# A minibinder for a Spirosomataceae helix-turn-helix protein

The target is a helix-turn-helix protein from Spirosomataceae, possibly just one domain of it.

Target sequence: MKSKKDLIVDAQPVKEKSVIKLIVEGEEGSLWGRVEYENNLIVDEADSIEQLQKQMRQLLSDFHDLDSKSYEFVIEFDLTAFFIEFDFLKMTKIAELSGLNGSLVRQYATGKKHPSAKQAEKIENAVKQLAQQLSNVHIYAR

Starting minibinder, 79 residues: SEEEERELREELEEAIENWRAHADEPGAAERISARFRELSQQPVGKDPSRSALRILLKKQREAEDLLKEVRRREAAAAQ

The predicted pose of the binder on its target:
Amino acid sequence: MKSKKDLIVDAQPVKEKSVIKLIVEGEEGSLWGRVEYENNLIVDEADSIEQLQKQMRQLLSDFHDLDSKSYEFVIEFDLTAFFIEFDFLKMTKIAELSGLNGSLVRQYATGKKHPSAKQAEKIENAVKQLAQQLSNVHIYAR
Amino acid sequence: SEEEERELREELEEAIENWRAHADEPGAAERISARFRELSQQPVGKDPSRSALRILLKKQREAEDLLKEVRRREAAAAQ
């Protein structure tokens, strides 16, 4: 029997590693990252999450002597950054899953409007539901 | 604000100029990294504008480039 929890792929966090929050915001197809580490602000810009994380690890090493193996990033996206990184997702379908208007979600994705905390929660919950559904998919080769 | 952005830019520019002027002194790399950490505390806990973040990014890159150069010189002198 297929269920929503069968779509979840659990990954154990790396034990004994600290966690650093990386806030990512999108602008005109580019990703902006910022990290607050020991009350210091570090910023950078990149075209992908992979590159942004690489640059941030270098900055933390250069200015804080922080070993890149000692931590993992927890990434928080604004909706513009989210749709830049996950550009294969159809905005109208995400809006439908979220119970929101597709035109409104498109405005969030372009930065013309910013969601409330409640609207952001609806979208996050829809994305998590989709992830659960996808984890249980089996592709049949005919 | 424009005033906060101007103050951030001026403070970072002054610091970088000072670091360049003292780049050959013992302990320069540590002074640069420590001072940049102090200066980068100013926008923490705020929601800085994109303009302020671009100023910080530009000065951060200048500081990192200088820091790398100073460390290279210090490593070479230690050989």

The site spans target strands bearing W32, L41, V43 and several acidic residues, and a neighboring helix bearing L59, D62, F63 and H64. All structures and outcomes here are a structural model's predictions, plausible but unconfirmed by experiment. Each variant alters the baseline, the best binder so far.

## The second helix, facing target N40 and F63

Problem: What does F to I at position 36, in the binder's second helix, do?

Solution: Predicted affinity falls sharply. Both side chains touch target F63, but the branched isoleucine probably fits it less well than an aromatic ring. Binder P43 and V44 also lose contacts along target N39 to L41.

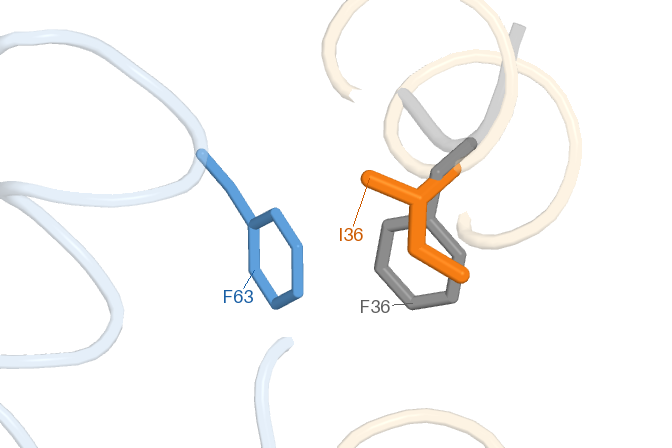
F to I at position 36 beside target F63, with the old side chain gray, the new one orange and the target blue. Here and below, any dashes link polar atoms that lie close in one sampled model; some don't hold up in repeat predictions, and the text doesn't count them.

Problem: How does R to E at position 37, next door, fare?

Solution: The calculation strongly disfavors it. Glutamate hydrogen-bonds to target H64 but loses arginine's bond to the backbone of target F63. A shorter acid cannot donate that bond, and may be unwelcome near target D62 and D65.

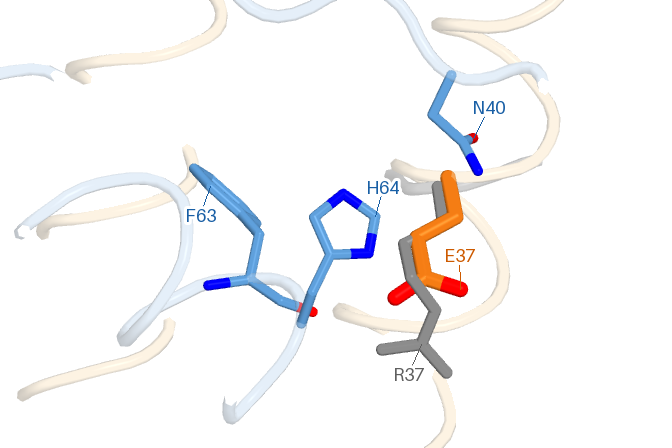
R to E at position 37, with target N40, F63 and H64.

Problem: What about S to K at position 40 with E to A at position 64, in the third helix?

Solution: Predicted affinity falls. Lysine gives up serine's hydrogen bond to target N40 and its backbone pairing with target L41, bonding to that backbone differently. Alanine removes a like charge near target D62, but also the contact with it. Either substitution could be responsible.

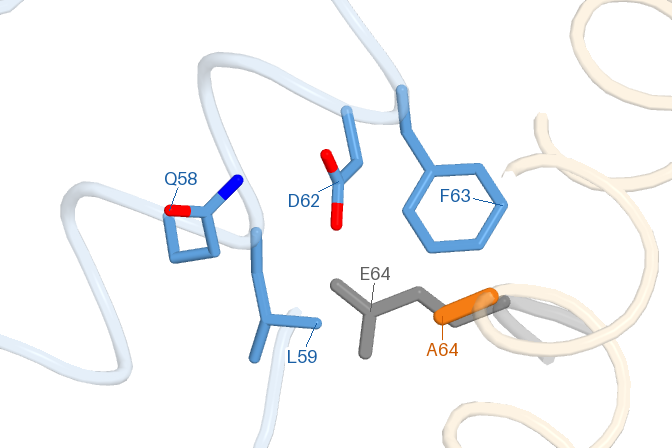
E to A at position 64, with target Q58, L59, D62 and F63.

## The strand face and the helical edge

Problem: How does L to V at position 53, in the third helix, compare?

Solution: This variant is disfavored by the calculation. Leucine only grazes target W32, L41 and V43, whereas valine sits against W32 and V43, so contacts do not explain the result. Valine's lower preference for helices may contribute.

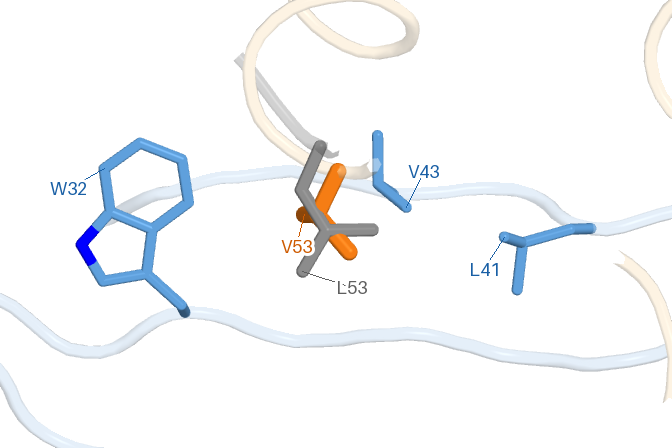
L to V at position 53, with target W32, L41 and V43.

Problem: What follows from F to L at position 36 with R to E at position 37?

Solution: Predicted affinity drops steeply. The model cannot place this binder reliably, leaving no contacts to interpret. The glutamate is already costly alone, so leucine's share is unknown.

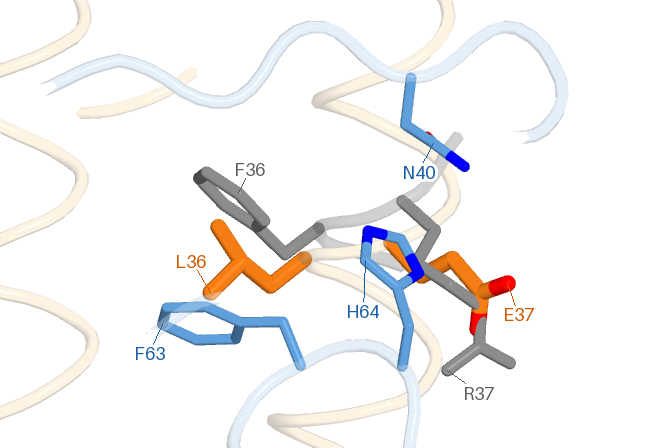
F to L at position 36 and R to E at position 37, with target N40, F63 and H64.

Problem: What about P to E at position 43, ending the second helix, with R to H at position 71, in the third?

Solution: The pair is heavily disfavored by the calculation. Glutamate keeps proline's contact with target L41. Histidine finds no steady partner, whereas arginine bonds to the backbone of target D62 and forms a salt bridge with target D65. Lost reach and charge are plausible causes, though neither substitution is isolated.

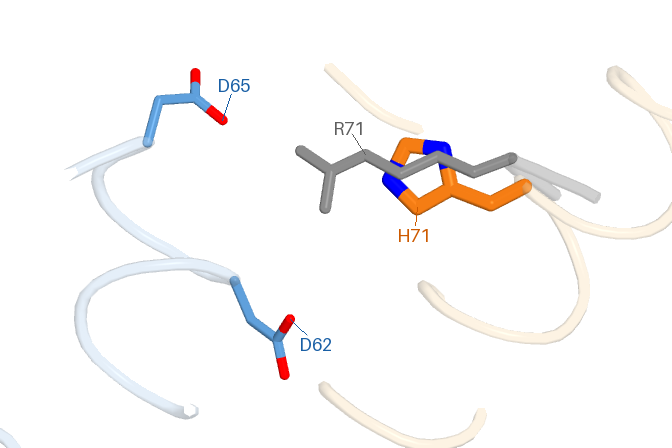
R to H at position 71, with target D62 and D65.

## The acidic patch beside target W32

Problem: What does R to I at position 50, early in the third helix, do?

Solution: A large fall in predicted affinity follows. Arginine forms salt bridges with target E25 and E27 and lies against target W32. Isoleucine merely brushes E25, and is probably too short to cover this patch.

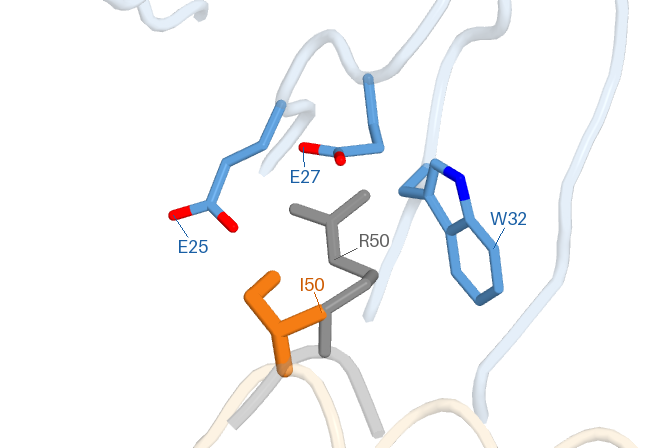
R to I at position 50, with target E25, E27 and W32.

Problem: How does R to E at position 50 fare with L to N at position 67, further along that helix?

Solution: The calculation disfavors this variant by a wide margin. Glutamate replaces the salt bridges with a like charge near target E27. Asparagine trades leucine's packing against target D62 and F63 for a hydrogen bond to the D62 backbone. Both could hurt.

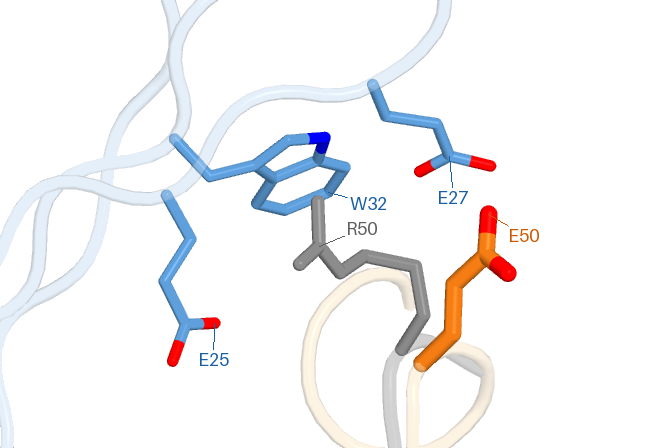
R to E at position 50, with target E25, E27 and W32.

Problem: What about R to M at position 50 with E to Q at position 64?

Solution: Predicted affinity rises, and this variant becomes the baseline. The long, flexible methionine still covers target E27 and W32, without salt bridges. Glutamine replaces likely repulsion from target D62 with a hydrogen bond and rests against target L59 and F63. Binder R54 switches its salt bridge from target E27 to E28. Credit belongs to the pair.

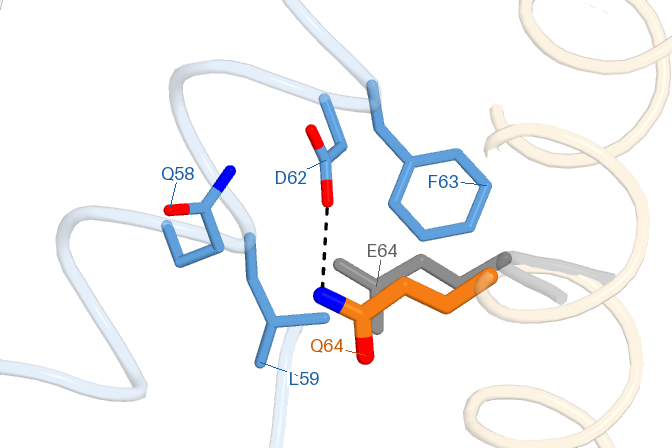
E to Q at position 64, with target Q58, L59, D62 and F63.

## The surface around target L41 and W32

Problem: How does P to L at position 43 compare?

Solution: Predicted affinity holds about level, and proline stays. Either nonpolar side chain touches target L41. Binder S40 loses its backbone pairing with that residue but bonds to it another way, which may compensate.

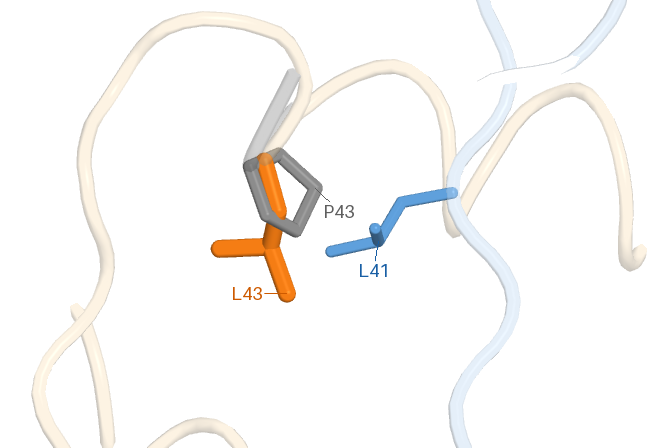
P to L at position 43, with target L41.

Problem: What does L to F at position 56, midway along the third helix, do?

Solution: The calculation favors it, and F56 joins the baseline. Like leucine, the ring meets target L41 and V43, and its greater surface probably fills this hydrophobic patch better. Binder V44 gains contact with target E36, although binder R37 loses a backbone hydrogen bond to target N40.

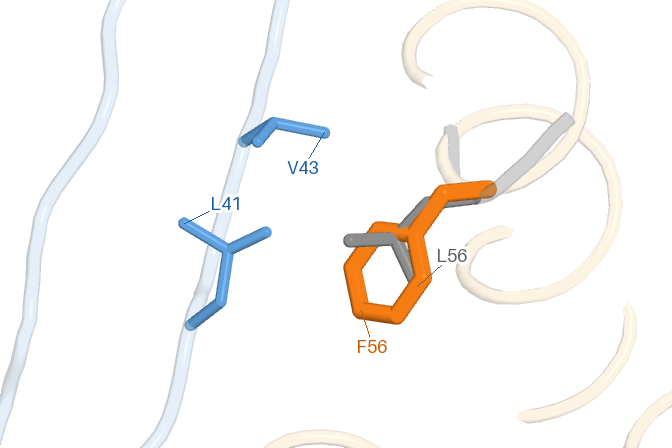
L to F at position 56, with target L41 and V43.

Problem: What about M to F at position 50?

Solution: The calculation has no real preference, so methionine remains. The ring covers target E27 and W32 and adds E25, while binder V44 loses contact with target E36, N39 and N40. These shifts may cancel.

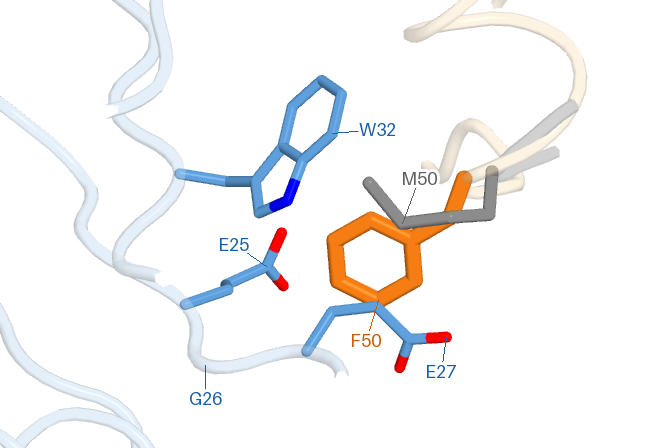
M to F at position 50, with target E25, G26, E27 and W32.

Problem: How does Q to L at position 41, in the second helix, fare?

Solution: Predicted affinity falls a long way. Both residues only skim target N39 and N40, and binder V44 loses touch with N39. So small a change in contacts does not explain the drop.

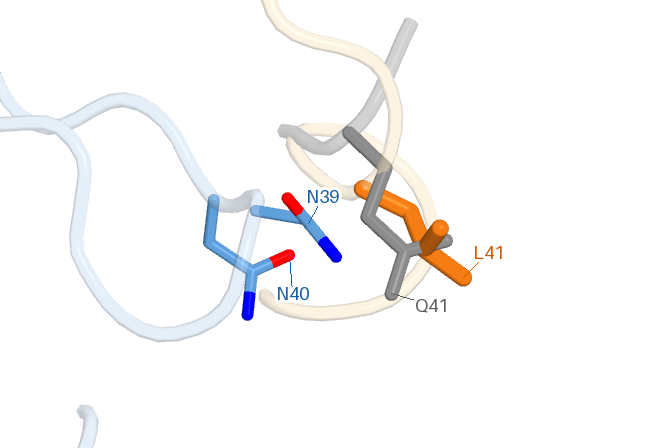
Q to L at position 41, with target N39 and N40.

## Across the site, from target W32 to F63

Problem: What does F to I at position 36 do in the current baseline?

Solution: It is again strongly disfavored by the calculation. Isoleucine still touches target F63, while binder A63 loses that contact and binder Q60 gains it. The repeat suggests that this pocket needs the ring's size or shape.

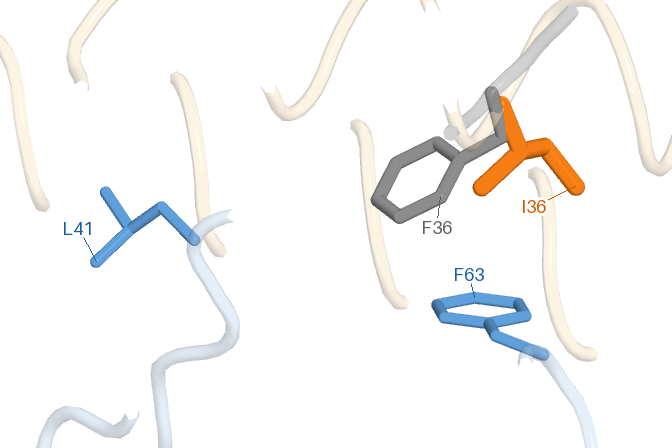
F to I at position 36, with target L41 and F63.

Problem: What about S to A at position 33, in the second helix, with M to R at position 50?

Solution: Predicted affinity is essentially unchanged, and neither is kept. Alanine, like serine, hardly reaches target F63. Arginine restores salt bridges to target E25 and E27 without a net benefit, which suggests, short of proof, that the earlier paired gain comes mainly from binder Q64.

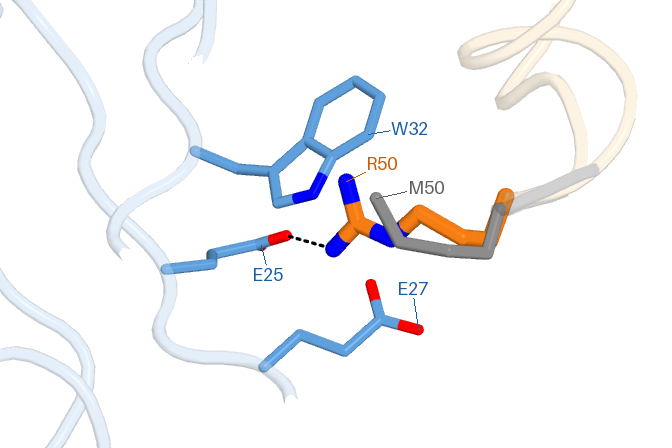
M to R at position 50, with target E25, E27 and W32.

Problem: How does F to A at position 56 fare with A to I at position 63, also in the third helix?

Solution: Predicted affinity plunges. Alanine loses target L41 and scarcely meets target V43, probably leaving a gap. Isoleucine keeps the contact with target F63 but may crowd it. Their effects cannot be separated.

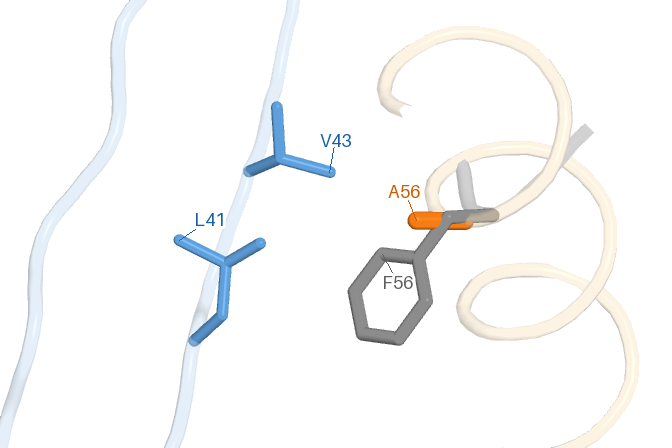
F to A at position 56, with target L41 and V43.

Problem: What follows from F to T at position 36 with R to M at position 37?

Solution: The calculation weighs heavily against the pair. Threonine offers target F63 less surface than the ring. Methionine stays against target H64 but loses the hydrogen bond to the F63 backbone. Either loss would fit the earlier results at these positions.

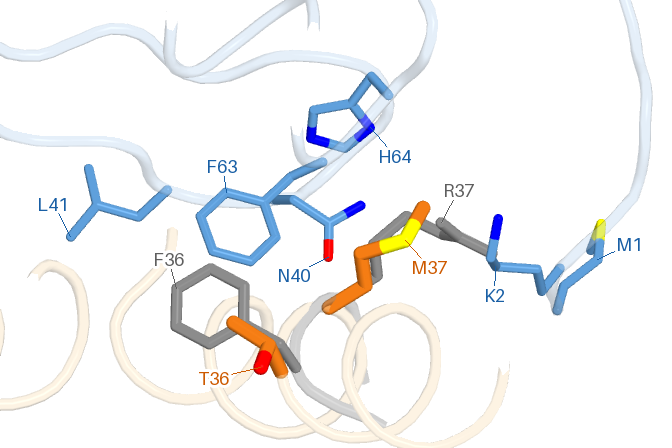
F to T at position 36 and R to M at position 37, with target residues including N40, L41, F63 and H64.

Problem: What about S to R at position 33 with Q to I at position 60, in the third helix?

Solution: Predicted affinity falls. Arginine adds a bond to the backbone of target D62, contact with F63 and a salt bridge to D65. Isoleucine touches target I42, V43 and L59 but loses glutamine's hydrogen bond to the V43 backbone. Leaving that backbone unpaired may outweigh the gains, though neither substitution is tested alone.

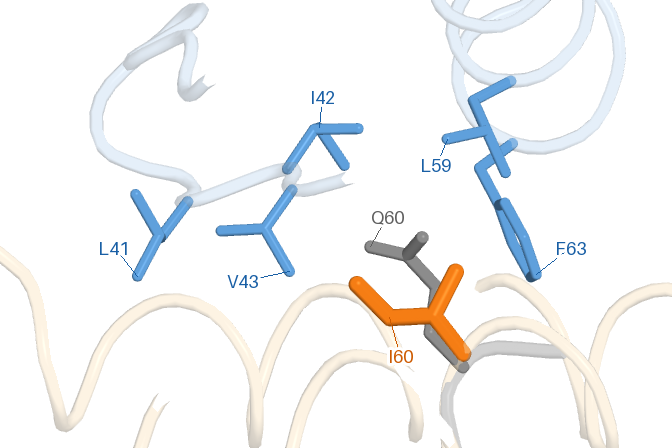
Q to I at position 60, with target L41, I42, V43, L59 and F63.

## The whole interface

The best design carries R to M at position 50, L to F at position 56 and E to Q at position 64. The calculation favors it over the start and models its interface confidently.

Final sequence: SEEEERELREELEEAIENWRAHADEPGAAERISARFRELSQQPVGKDPSMSALRIFLKKQREAQDLLKEVRRREAAAAQ

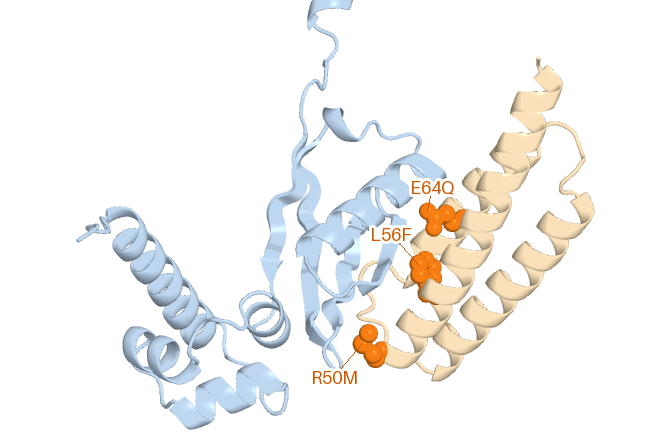
The final complex, with the target pale blue, the binder pale orange and the substituted side chains as orange spheres.

The predictions favor aromatic rings at binder positions 36 and 56, against target F63 and the L41 and V43 patch. Position 50 appears to need reach across target E27 and W32 more than charge: methionine, phenylalanine and arginine all serve.

Around this core, they favor binder R37 bonding to the backbone of target F63 and, on evidence from paired substitutions, neutral Q64 beside target D62. Similar evidence supports keeping binder S40 and Q60 for hydrogen bonds to the target strand, and R71 for target D65.

The predictions argue against isoleucine at binder positions 36 and 50, valine at 53, leucine at 41, and probably a small residue at 56. They also argue against acids at 37, and probably at 50 and 64, near the target's own negative charges.